Biochemist: The target is 8-oxo-dGTP diphosphatase from Eubacteriales, and the binder is a small helical protein.
Target sequence: MELWDVLDKNRKKTRRIVERGKPMNPGEFHLVVFAFIKNSKGQILISKRTPNKAFPNTWEITGGSAIAGEDSFRAIVREVKEELGIELTSNGRIIRSTVHEGECSYFADVWLFEQDIDIEDVICQPEEVSEAKLVSKEEIYRLFEEGIFMVGKPSIIEWLQLI
Starting binder sequence: MDESQLTRREKALLRLIRNSLEAAEKNGEKPDALKVPKGMSAEEFYEALAKIYPEEFGMDFSEEGISVERLEIILRLLQ

A model of the two together, with the target as the first chain:
């Protein structure tokens, strides 16, 4: 059971907590976070979804929903640690924040962390991630064009230009 | 069907969906696999994609990229 803090339109916590997958009221939001982790060579850490997930065998950057009690930073640090076994050692920065209103409204923060990662230190969560690698932006564009990189809000190309 | 009316992002989405459907066919359907049955409406297709994409990335297609009208074109190319 995954619980989310409910935020208002001004991104303030409302004290309401909702279970993932349960209806949210109009004007209620949750928080989603994503991380670009870029090394000193300009390579980005990406991970491959397992065969058991929707969009199987497809590459992505790490992300997920903030759980109740987390701010944006704690959420992304937890997601990276859980999925890839990586301890983020810097404060990072948010390079893009967006808002989406729909049946399940949310704020999205896109983080950038600059950190040298030894790929041998990555520990993939076996139920979520089958493989990780460090790749150039150009490789991500190629994977995107081939339809084996998660599209995100079809904005991954724009996000790559920010880093 | 002709992909020439699709943008770069829409072509990438079309290819992503085709790859996902092909993987499901080869490896058997998973409980969470995306399904595009014949007769699916554009609204149903949008809802299915939005559910999968927001769940994995917390994102929705409508605000930053692909409208329901554009998804209708993609859906026709899948069927």
């Amino acid at each position: 059971m995954e619980l989310w803090d409910v935020l208002d339109k001004n991104r303030k916590k409302t004290r309401r907590i909702v279970e993932r997958g349960k209806p949210m009221n109009p004007g209620e939001f949750h928080l989603v976070v994503f991380a670009f982790i870029k090394n000193s060579k300009g390579q980005i850490l990406i991970s491959k979804r397992t065969p058991n997930k929707a969009f199987p065998n497809t590459w992505e950057i790490t992300g997920g929903s903030a759980i109740a009690g987390e701010d944006s930073f704690r959420a992304i640090v937890r997601e990276v640690k859980e999925e890839l076994g990586i301890e983020l050692t810097s404060n990072g920065r948010i390079i893009r924040s967006t808002v989406h209103e729909g049946e399940c409204s949310y704020f999205a923060d896109v983080w950038l962390f600059e950190q040298d990662i030894d790929i041998e230190d990555v520990i993939c969560q076996p139920e979520e991630v089958s493989e990780a690698k460090l790749v150039s932006k150009e490789e991500i564009y190629r994977l995107f064009e081939e339809g084996i990189f998660m599209v995100g809000k079809p904005s991954i190309i724009e996000w790559l230009q920010l880093i | 069907m002709d992909e020439s009316q699709l943008t770069r992002r829409e072509k990438a989405l079309l290819r992503l969906i085709r790859n996902s459907l092909e993987a499901a066919e080869k490896n058997g359907e998973k409980p969470d696999a995306l399904k595009v049955p014949k007769g699916m409406s554009a609204e149903e297709f949008y809802e299915a994609l939005a559910k999968i994409y927001p769940e994995e990335f917390g994102m929705d297609f409508s605000e930053e990229g692909i409208s329901v009208e554009r998804l209708e074109i993609i859906l026709r190319l899948l069927q």
Every structure here, and the direction of every change in binding, is a computed prediction that no measurement has confirmed. Take the starting design as the incumbent. What does E64D + I66W do, with both changes in the loop after helix 2?

Structural biologist: Computed binding stays level, so the incumbent is kept. Glu64 only grazes the target's Lys153 and Ser155, while Asp64 forms a salt bridge with Lys153. Residue 66 has no lasting contact as either Ile or Trp. The new charge pair is probably too exposed to add much.

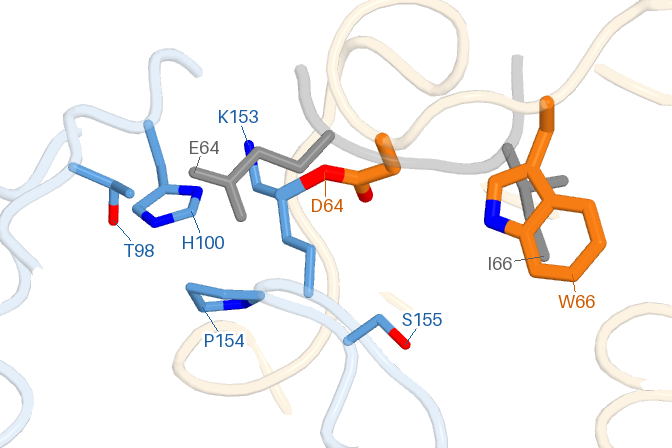
E64D and I66W, with the old side chains gray, the new ones orange and the target's His100, Lys153 and Ser155 among the residues in blue. Dashes in these pictures mark polar contacts in a single prediction; the discussion ignores those that don't recur across predictions.

Biochemist: Next is R9M + E64S, one change in helix 1 and one in that same loop.

Structural biologist: Predicted affinity doesn't move, and the incumbent stands. Arg9 lightly meets the target's Phe144; Met9 lies against Val151 and Ser155 instead. Ser64 has only a faint contact with Lys153. The contacts don't explain why the extra ones from Met9 bring no gain.

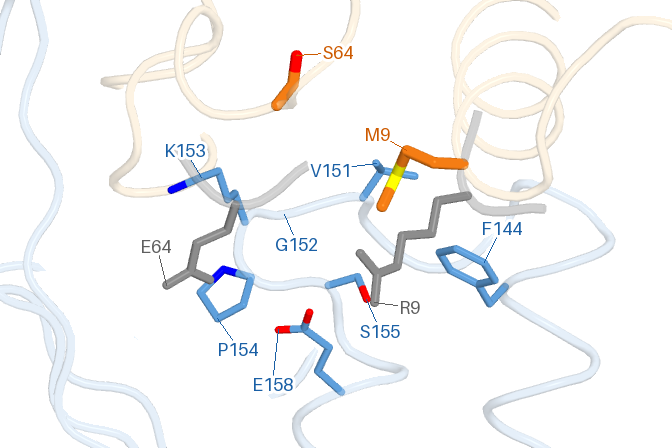
R9M and E64S beside the target's Phe144, Val151, Lys153 and Ser155.

Biochemist: What about R9E + K30P, with residue 30 in the loop between the helices?

Structural biologist: Computed binding goes up, and this design becomes the incumbent. Glu9 makes only slight contact with the target's Phe144 and Val151. Lys30 had little hold on Asn52, whereas Pro30 sits against both Asn52 and Lys53. Losing a positive charge beside Lys53 may help, but the two changes came together, so neither can be credited alone.

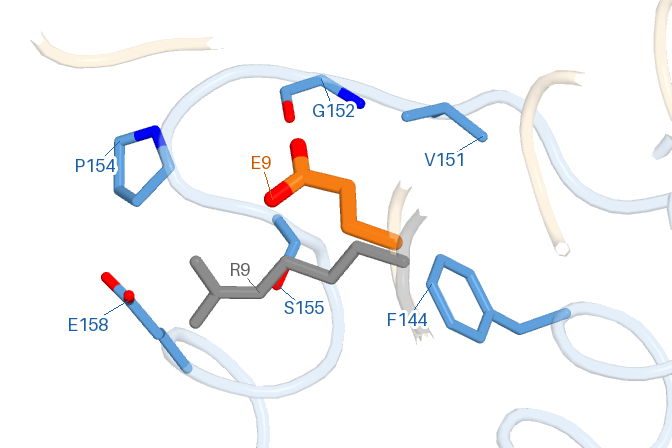
R9E in helix 1, near the target's Phe144, Val151 and Ser155.

Biochemist: Then A12L + P31S, in helix 1 and the inter-helix loop?

Structural biologist: Computed binding falls sharply, and the model no longer settles on a reliable placement for the binder. The incumbent remains. In it, Ala12 rests on the target's Phe144 and Pro31 hardly meets Asn52. Leucine is bulkier than alanine and may crowd that spot, but without a trustworthy pose, and with two changes made, that is only a suggestion.

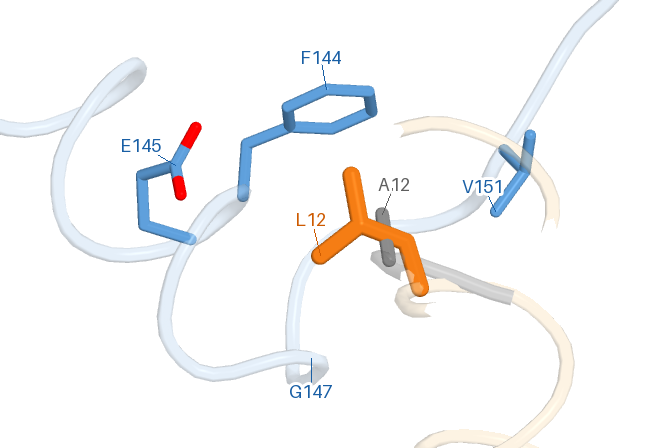
A12L in helix 1, with the target's Phe144, Glu145, Gly147 and Val151.

Biochemist: P54F + E63D comes next: one change in helix 2, one in the loop after it.

Structural biologist: Predicted binding climbs by a large margin, giving a new incumbent. Pro54 touched the target's Tyr106; Phe54 lies against Gly21 and Cys104. Glu63 had no steady partner, while Asp63 hydrogen-bonds to His100 and Tyr106. The whole binder also shifts, and Glu55 trades its salt bridge with Arg20 for a backbone hydrogen bond. A large aromatic ring plausibly buries more surface than proline, though the share owed to each change is unknown.

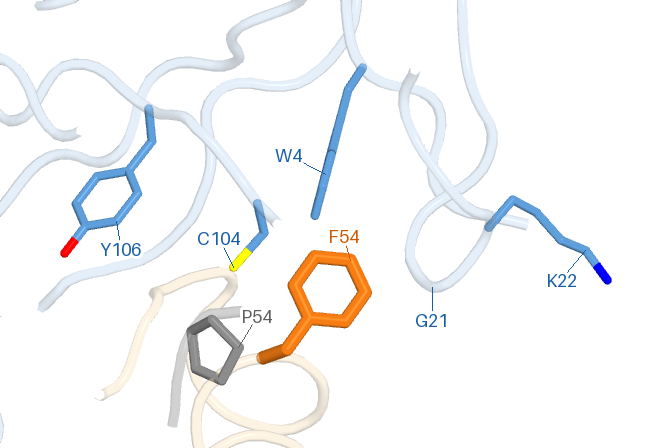
P54F in helix 2, with the target's Trp4, Gly21, Cys104 and Tyr106.

Biochemist: On that incumbent, how does E55D + E64P fare?

Structural biologist: It makes no real difference to computed binding, so the incumbent stays. Asp55 keeps the backbone hydrogen bond to the target's Arg20. Glu64 had been lying against Gly152 and Lys153 and hydrogen-bonding to the Lys153 backbone; Pro64 merely skims Lys153. Asp63 also loses His100. Why those losses cost nothing isn't evident from the contacts.

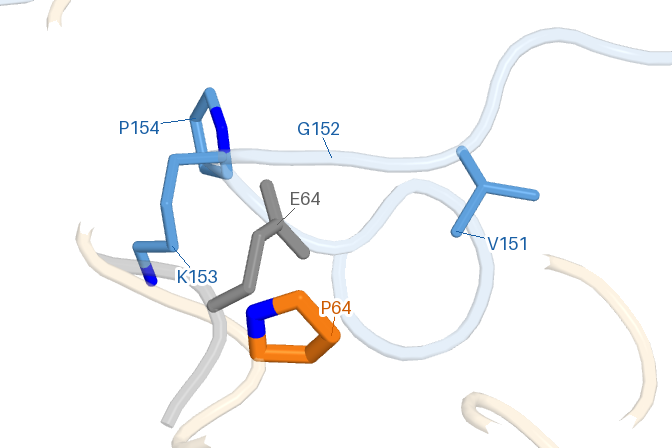
E64P in the loop after helix 2, near the target's Val151, Gly152 and Lys153.

Biochemist: And R8Y + M59N, at helix 1 and just past helix 2?

Structural biologist: Computed binding goes down, and the incumbent holds its place. Arg8 forms a salt bridge with the target's Glu145; Tyr8 replaces it with a hydrogen bond and also covers Phe144 and Ile157. Asn59 keeps Tyr106 but loses Phe34, which Met59 reached. Losing a charge pair and a nonpolar contact fits the decline, though the two effects can't be separated.

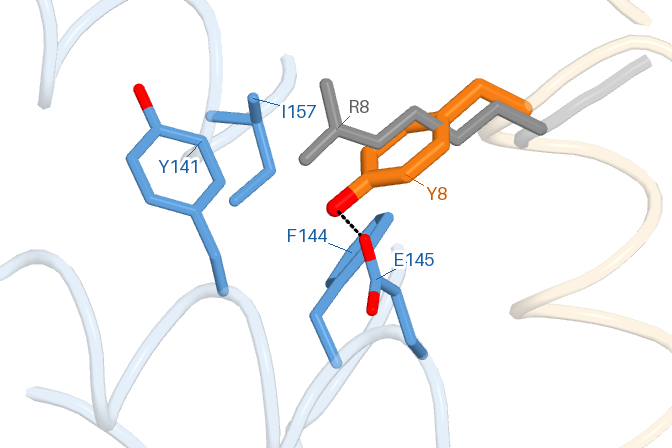
R8Y in helix 1, facing the target's Tyr141, Phe144, Glu145 and Ile157.

Biochemist: Consider D32S + D60M, both in loops.

Structural biologist: Predicted binding is essentially unchanged; the incumbent carries on. Residue 32 just reaches the target's Ala54 either way. Asp60 hydrogen-bonds to the backbone of Glu103, while Met60 spreads over His100, Glu101, Gly102 and Tyr106. Broader contact may be offsetting the lost hydrogen bond.

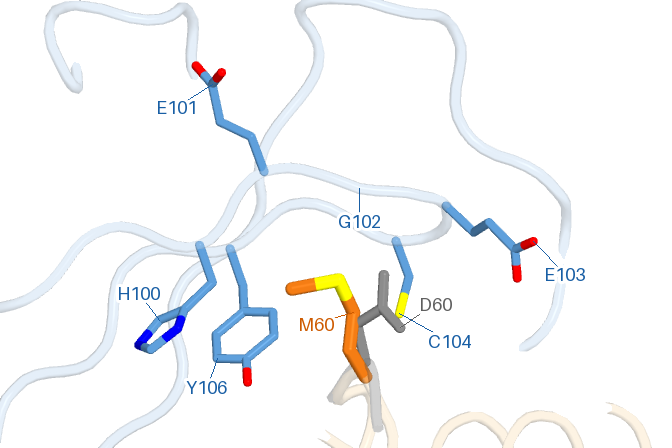
D60M in the loop after helix 2, with the target's His100, Gly102, Glu103 and Tyr106.

Biochemist: Now E9D + L16I, both in helix 1.

Structural biologist: Computed binding holds steady, and so does the incumbent. Asp9 gains a salt bridge with the target's Lys153. Ile16 keeps Leu16's contacts with Phe55, Thr58, Met150 and Val151, losing only Gly147. Leucine and isoleucine are alike in size and polarity, which fits the flat result.

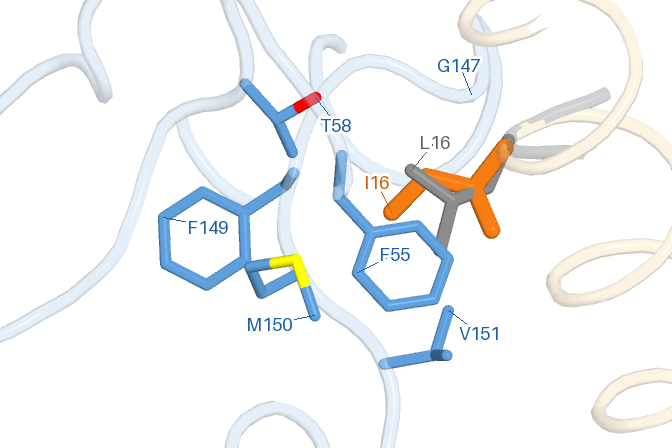
L16I in helix 1, with the target's Phe55, Thr58, Gly147 and Val151.

Biochemist: N19Y is a single change in helix 1. What happens?

Structural biologist: Computed binding drops, so the incumbent is retained. Asn19 hydrogen-bonds to the backbone of the target's Glu146 and Gly147. Tyr19 turns to the backbone of Asn57 and lies against Asn57, Thr58 and Ile148. Losing the original hydrogen bonds likely matters more than the added surface.

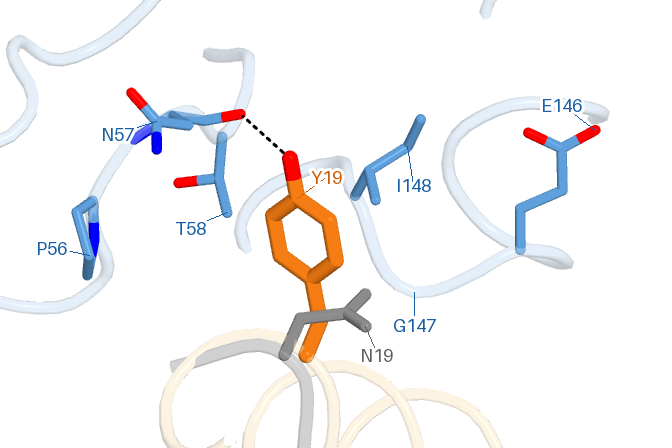
N19Y in helix 1, with the target's Asn57, Thr58, Glu146 and Gly147.

Biochemist: And N19R + A23G, one helical turn apart?

Structural biologist: This design is also predicted to bind less well, and the incumbent stays. Arg19 rests on the target's Ile148 but makes neither of asparagine's backbone hydrogen bonds. Gly23 loses a faint contact with Pro56 and Asn57. The missing hydrogen bonds again look like the likelier cause, with A23G a possible contributor.

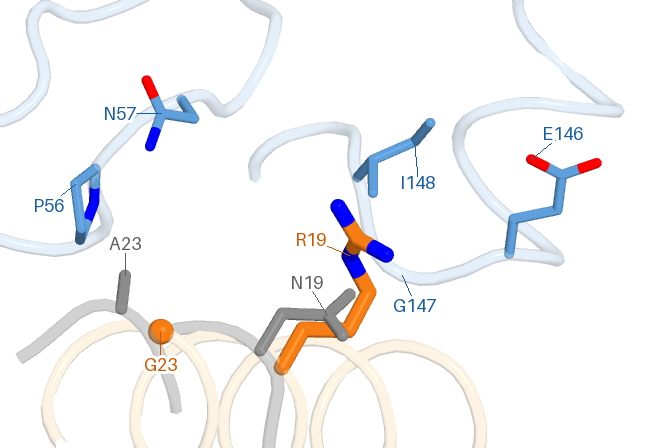
N19R and A23G in helix 1, with the target's Pro56, Asn57, Glu146 and Ile148.

Biochemist: Take M59V alone, in the loop after helix 2.

Structural biologist: No shift in computed binding, so the incumbent is kept. Met59 sits on the target's Phe34 and Tyr106; Val59 sits on Val32 and Tyr106. One nonpolar side chain seems able to stand in for the other here.

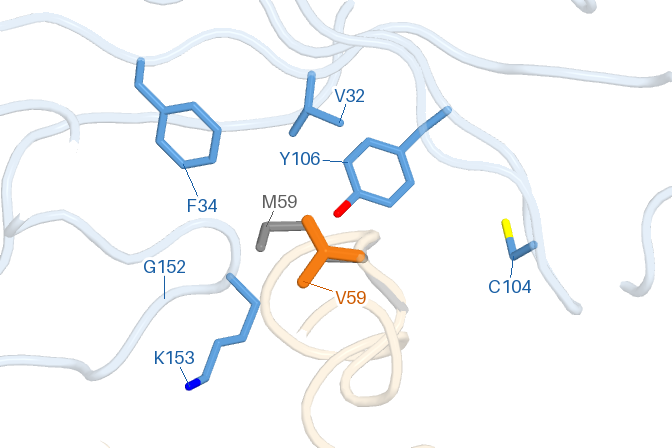
M59V near the target's Val32, Phe34 and Tyr106.

Biochemist: Residue 64 again, with E64L as the only change?

Structural biologist: Computed binding goes up, and E64L joins the incumbent. Glu64 contacted the target's Gly152 and Lys153 and hydrogen-bonded to the Lys153 backbone. Leu64 keeps only Gly152, while nearby Phe57 now reaches Lys153 and Glu9 reaches Val151. A nonpolar side chain that stays against Gly152 may suit this spot better than a charged one.

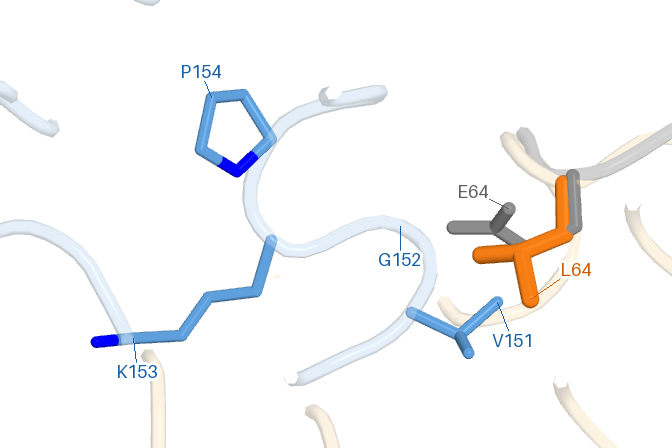
E64L in the loop after helix 2, with the target's Val151, Gly152 and Lys153.

Biochemist: With Leu64 in place, what does E47A + M59L give?

Structural biologist: Computed binding is about where it was, and the incumbent doesn't change. Residue 47, in helix 2, has no lasting target contact before or after. Leu59 keeps the target's Phe34 and Tyr106, adds Val32 and loses Lys153. Similar nonpolar character probably explains the even result.

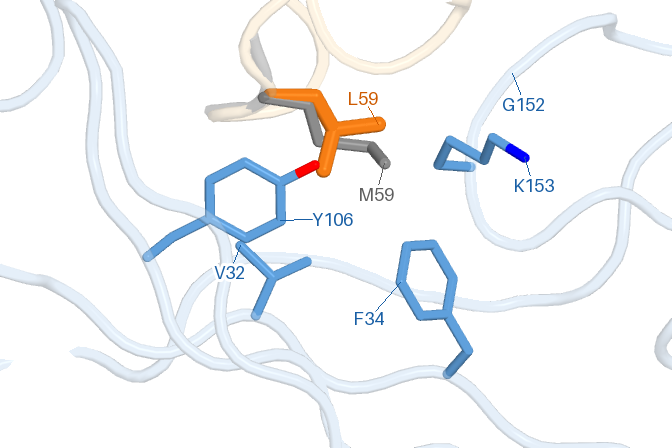
M59L, from the design that also carries E47A, near the target's Val32, Phe34 and Tyr106.

Biochemist: L13F + L14Y puts two aromatics into helix 1. Any effect?

Structural biologist: None to speak of in predicted binding; the incumbent continues. Phe13 leans on the target's Val151, which Leu13 scarcely met, but Glu9 lets go of Val151 and Ser20 of Phe55. Residue 14 has no steady contact in either form. The gain and losses may cancel.

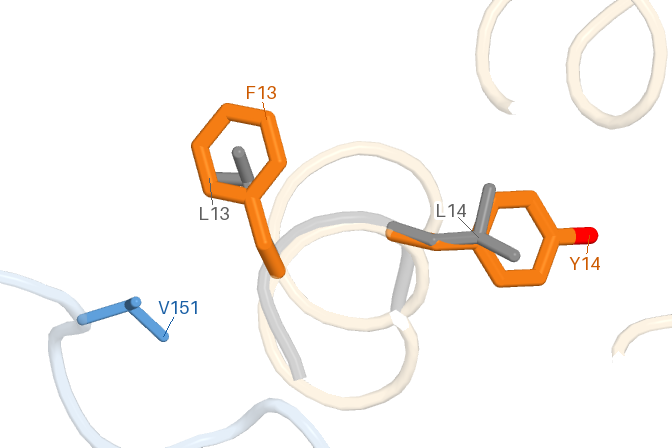
L13F and L14Y in helix 1, with the target's Val151.

Biochemist: And M59L by itself?

Structural biologist: Computed binding is unmoved, and the incumbent stays. Leu59 keeps Met59's contacts with the target's Phe34, Tyr106 and Lys153, and adds Val32. It looks like a like-for-like nonpolar swap.

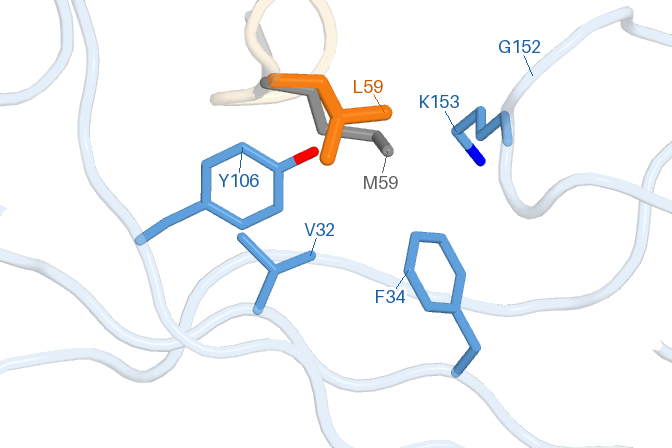
M59L as a lone change, with the target's Val32, Phe34, Tyr106 and Lys153.

Biochemist: Try P30V + F57L, in the inter-helix loop and at the end of helix 2.

Structural biologist: Computed binding falls a long way, leaving the incumbent in place. Val30 loses the target's Asn52 and Lys53. Phe57 spans Arg49, Phe55, Met150 and Lys153, but Leu57 holds only Met150. The smaller, non-aromatic side chain probably covers too little, though P30V may share the blame.

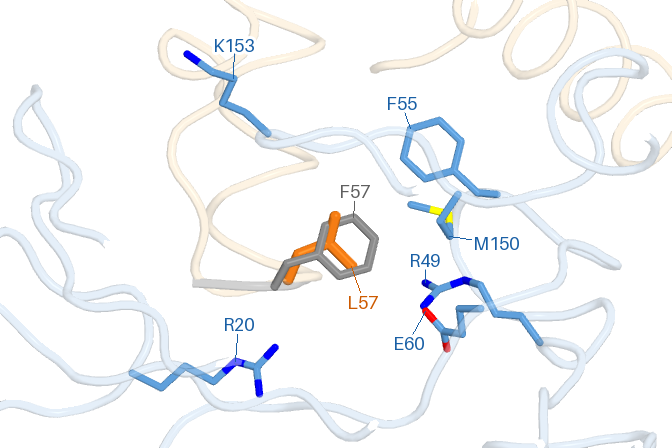
F57L in helix 2, with the target's Arg49, Phe55, Met150 and Lys153.

Biochemist: What of F57Y + M59Y?

Structural biologist: Here too computed binding drops steeply, and the incumbent stands. Tyr57 hydrogen-bonds to the target's Arg49 and Glu60 but loses Phe55 and Met150. Tyr59 keeps Tyr106, gives up Phe34 and Lys153, and hydrogen-bonds to the Gly152 backbone. Polar contacts seem a poor exchange for the nonpolar ones, with the two changes inseparable.

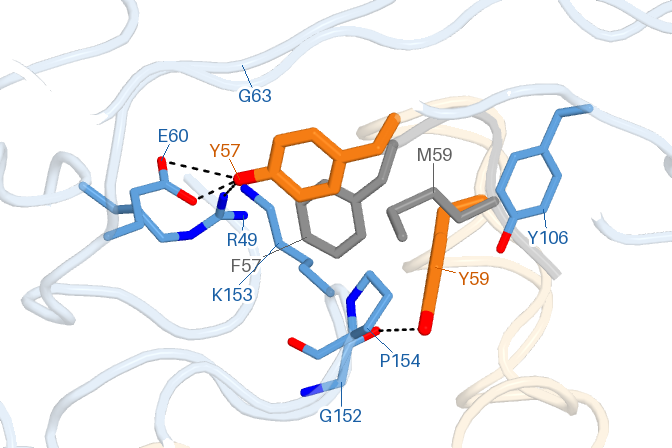
F57Y and M59Y, with the target's Arg49, Glu60, Tyr106 and Gly152.

Biochemist: Which design ends up on top?

Structural biologist: The one that took up E64L. It carries R9E, K30P, P54F, E63D and E64L, and its predicted binding is far better than the start's.
Final binder sequence: MDESQLTREEKALLRLIRNSLEAAEKNGEPPDALKVPKGMSAEEFYEALAKIYFEEFGMDFSDLGISVERLEIILRLLQ

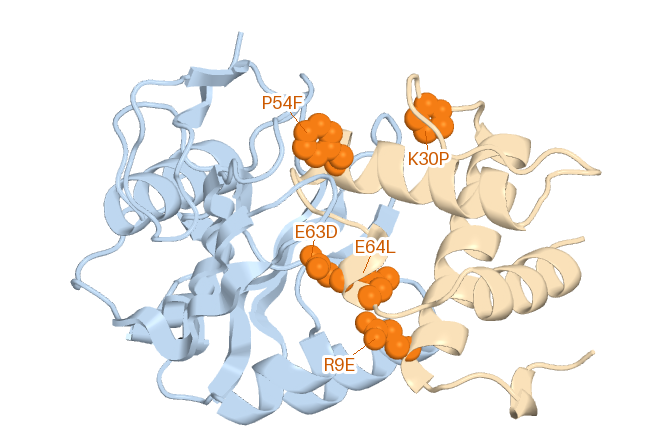
The whole final complex, target pale blue and binder pale orange, with the side chains that differ from the start as orange spheres.

Biochemist: So what does this target want from a binder?

Structural biologist: In helix 1, the predictions favor Asn19, whose side chain hydrogen-bonds to the backbone of the target's Glu146 and Gly147; both replacements lowered computed binding. They also favor a positive Arg8 facing Glu145, small Ala12 against Phe144, and a branched nonpolar residue at 16. The evidence at 8 and 12 comes from paired changes.

In helix 2, they favor Phe57 across Phe55 and Met150. Leucine and tyrosine there both came with large drops, each alongside another change. Phe54 near Gly21 and Cys104 arrived with Asp63, which bonds to His100 and Tyr106, so that pair is best kept together.

In the loops, Pro30 beside Asn52 and Lys53 looks favorable, though it was never tested alone. Position 59 accepts methionine, leucine or valine, while asparagine and tyrosine appeared only in weaker designs. At 64, leucine is favored over glutamate.

What the predictions advise against is giving up Asn19's hydrogen bonds, adding bulk at 12, or trading the nonpolar cover at 57 for polar contacts.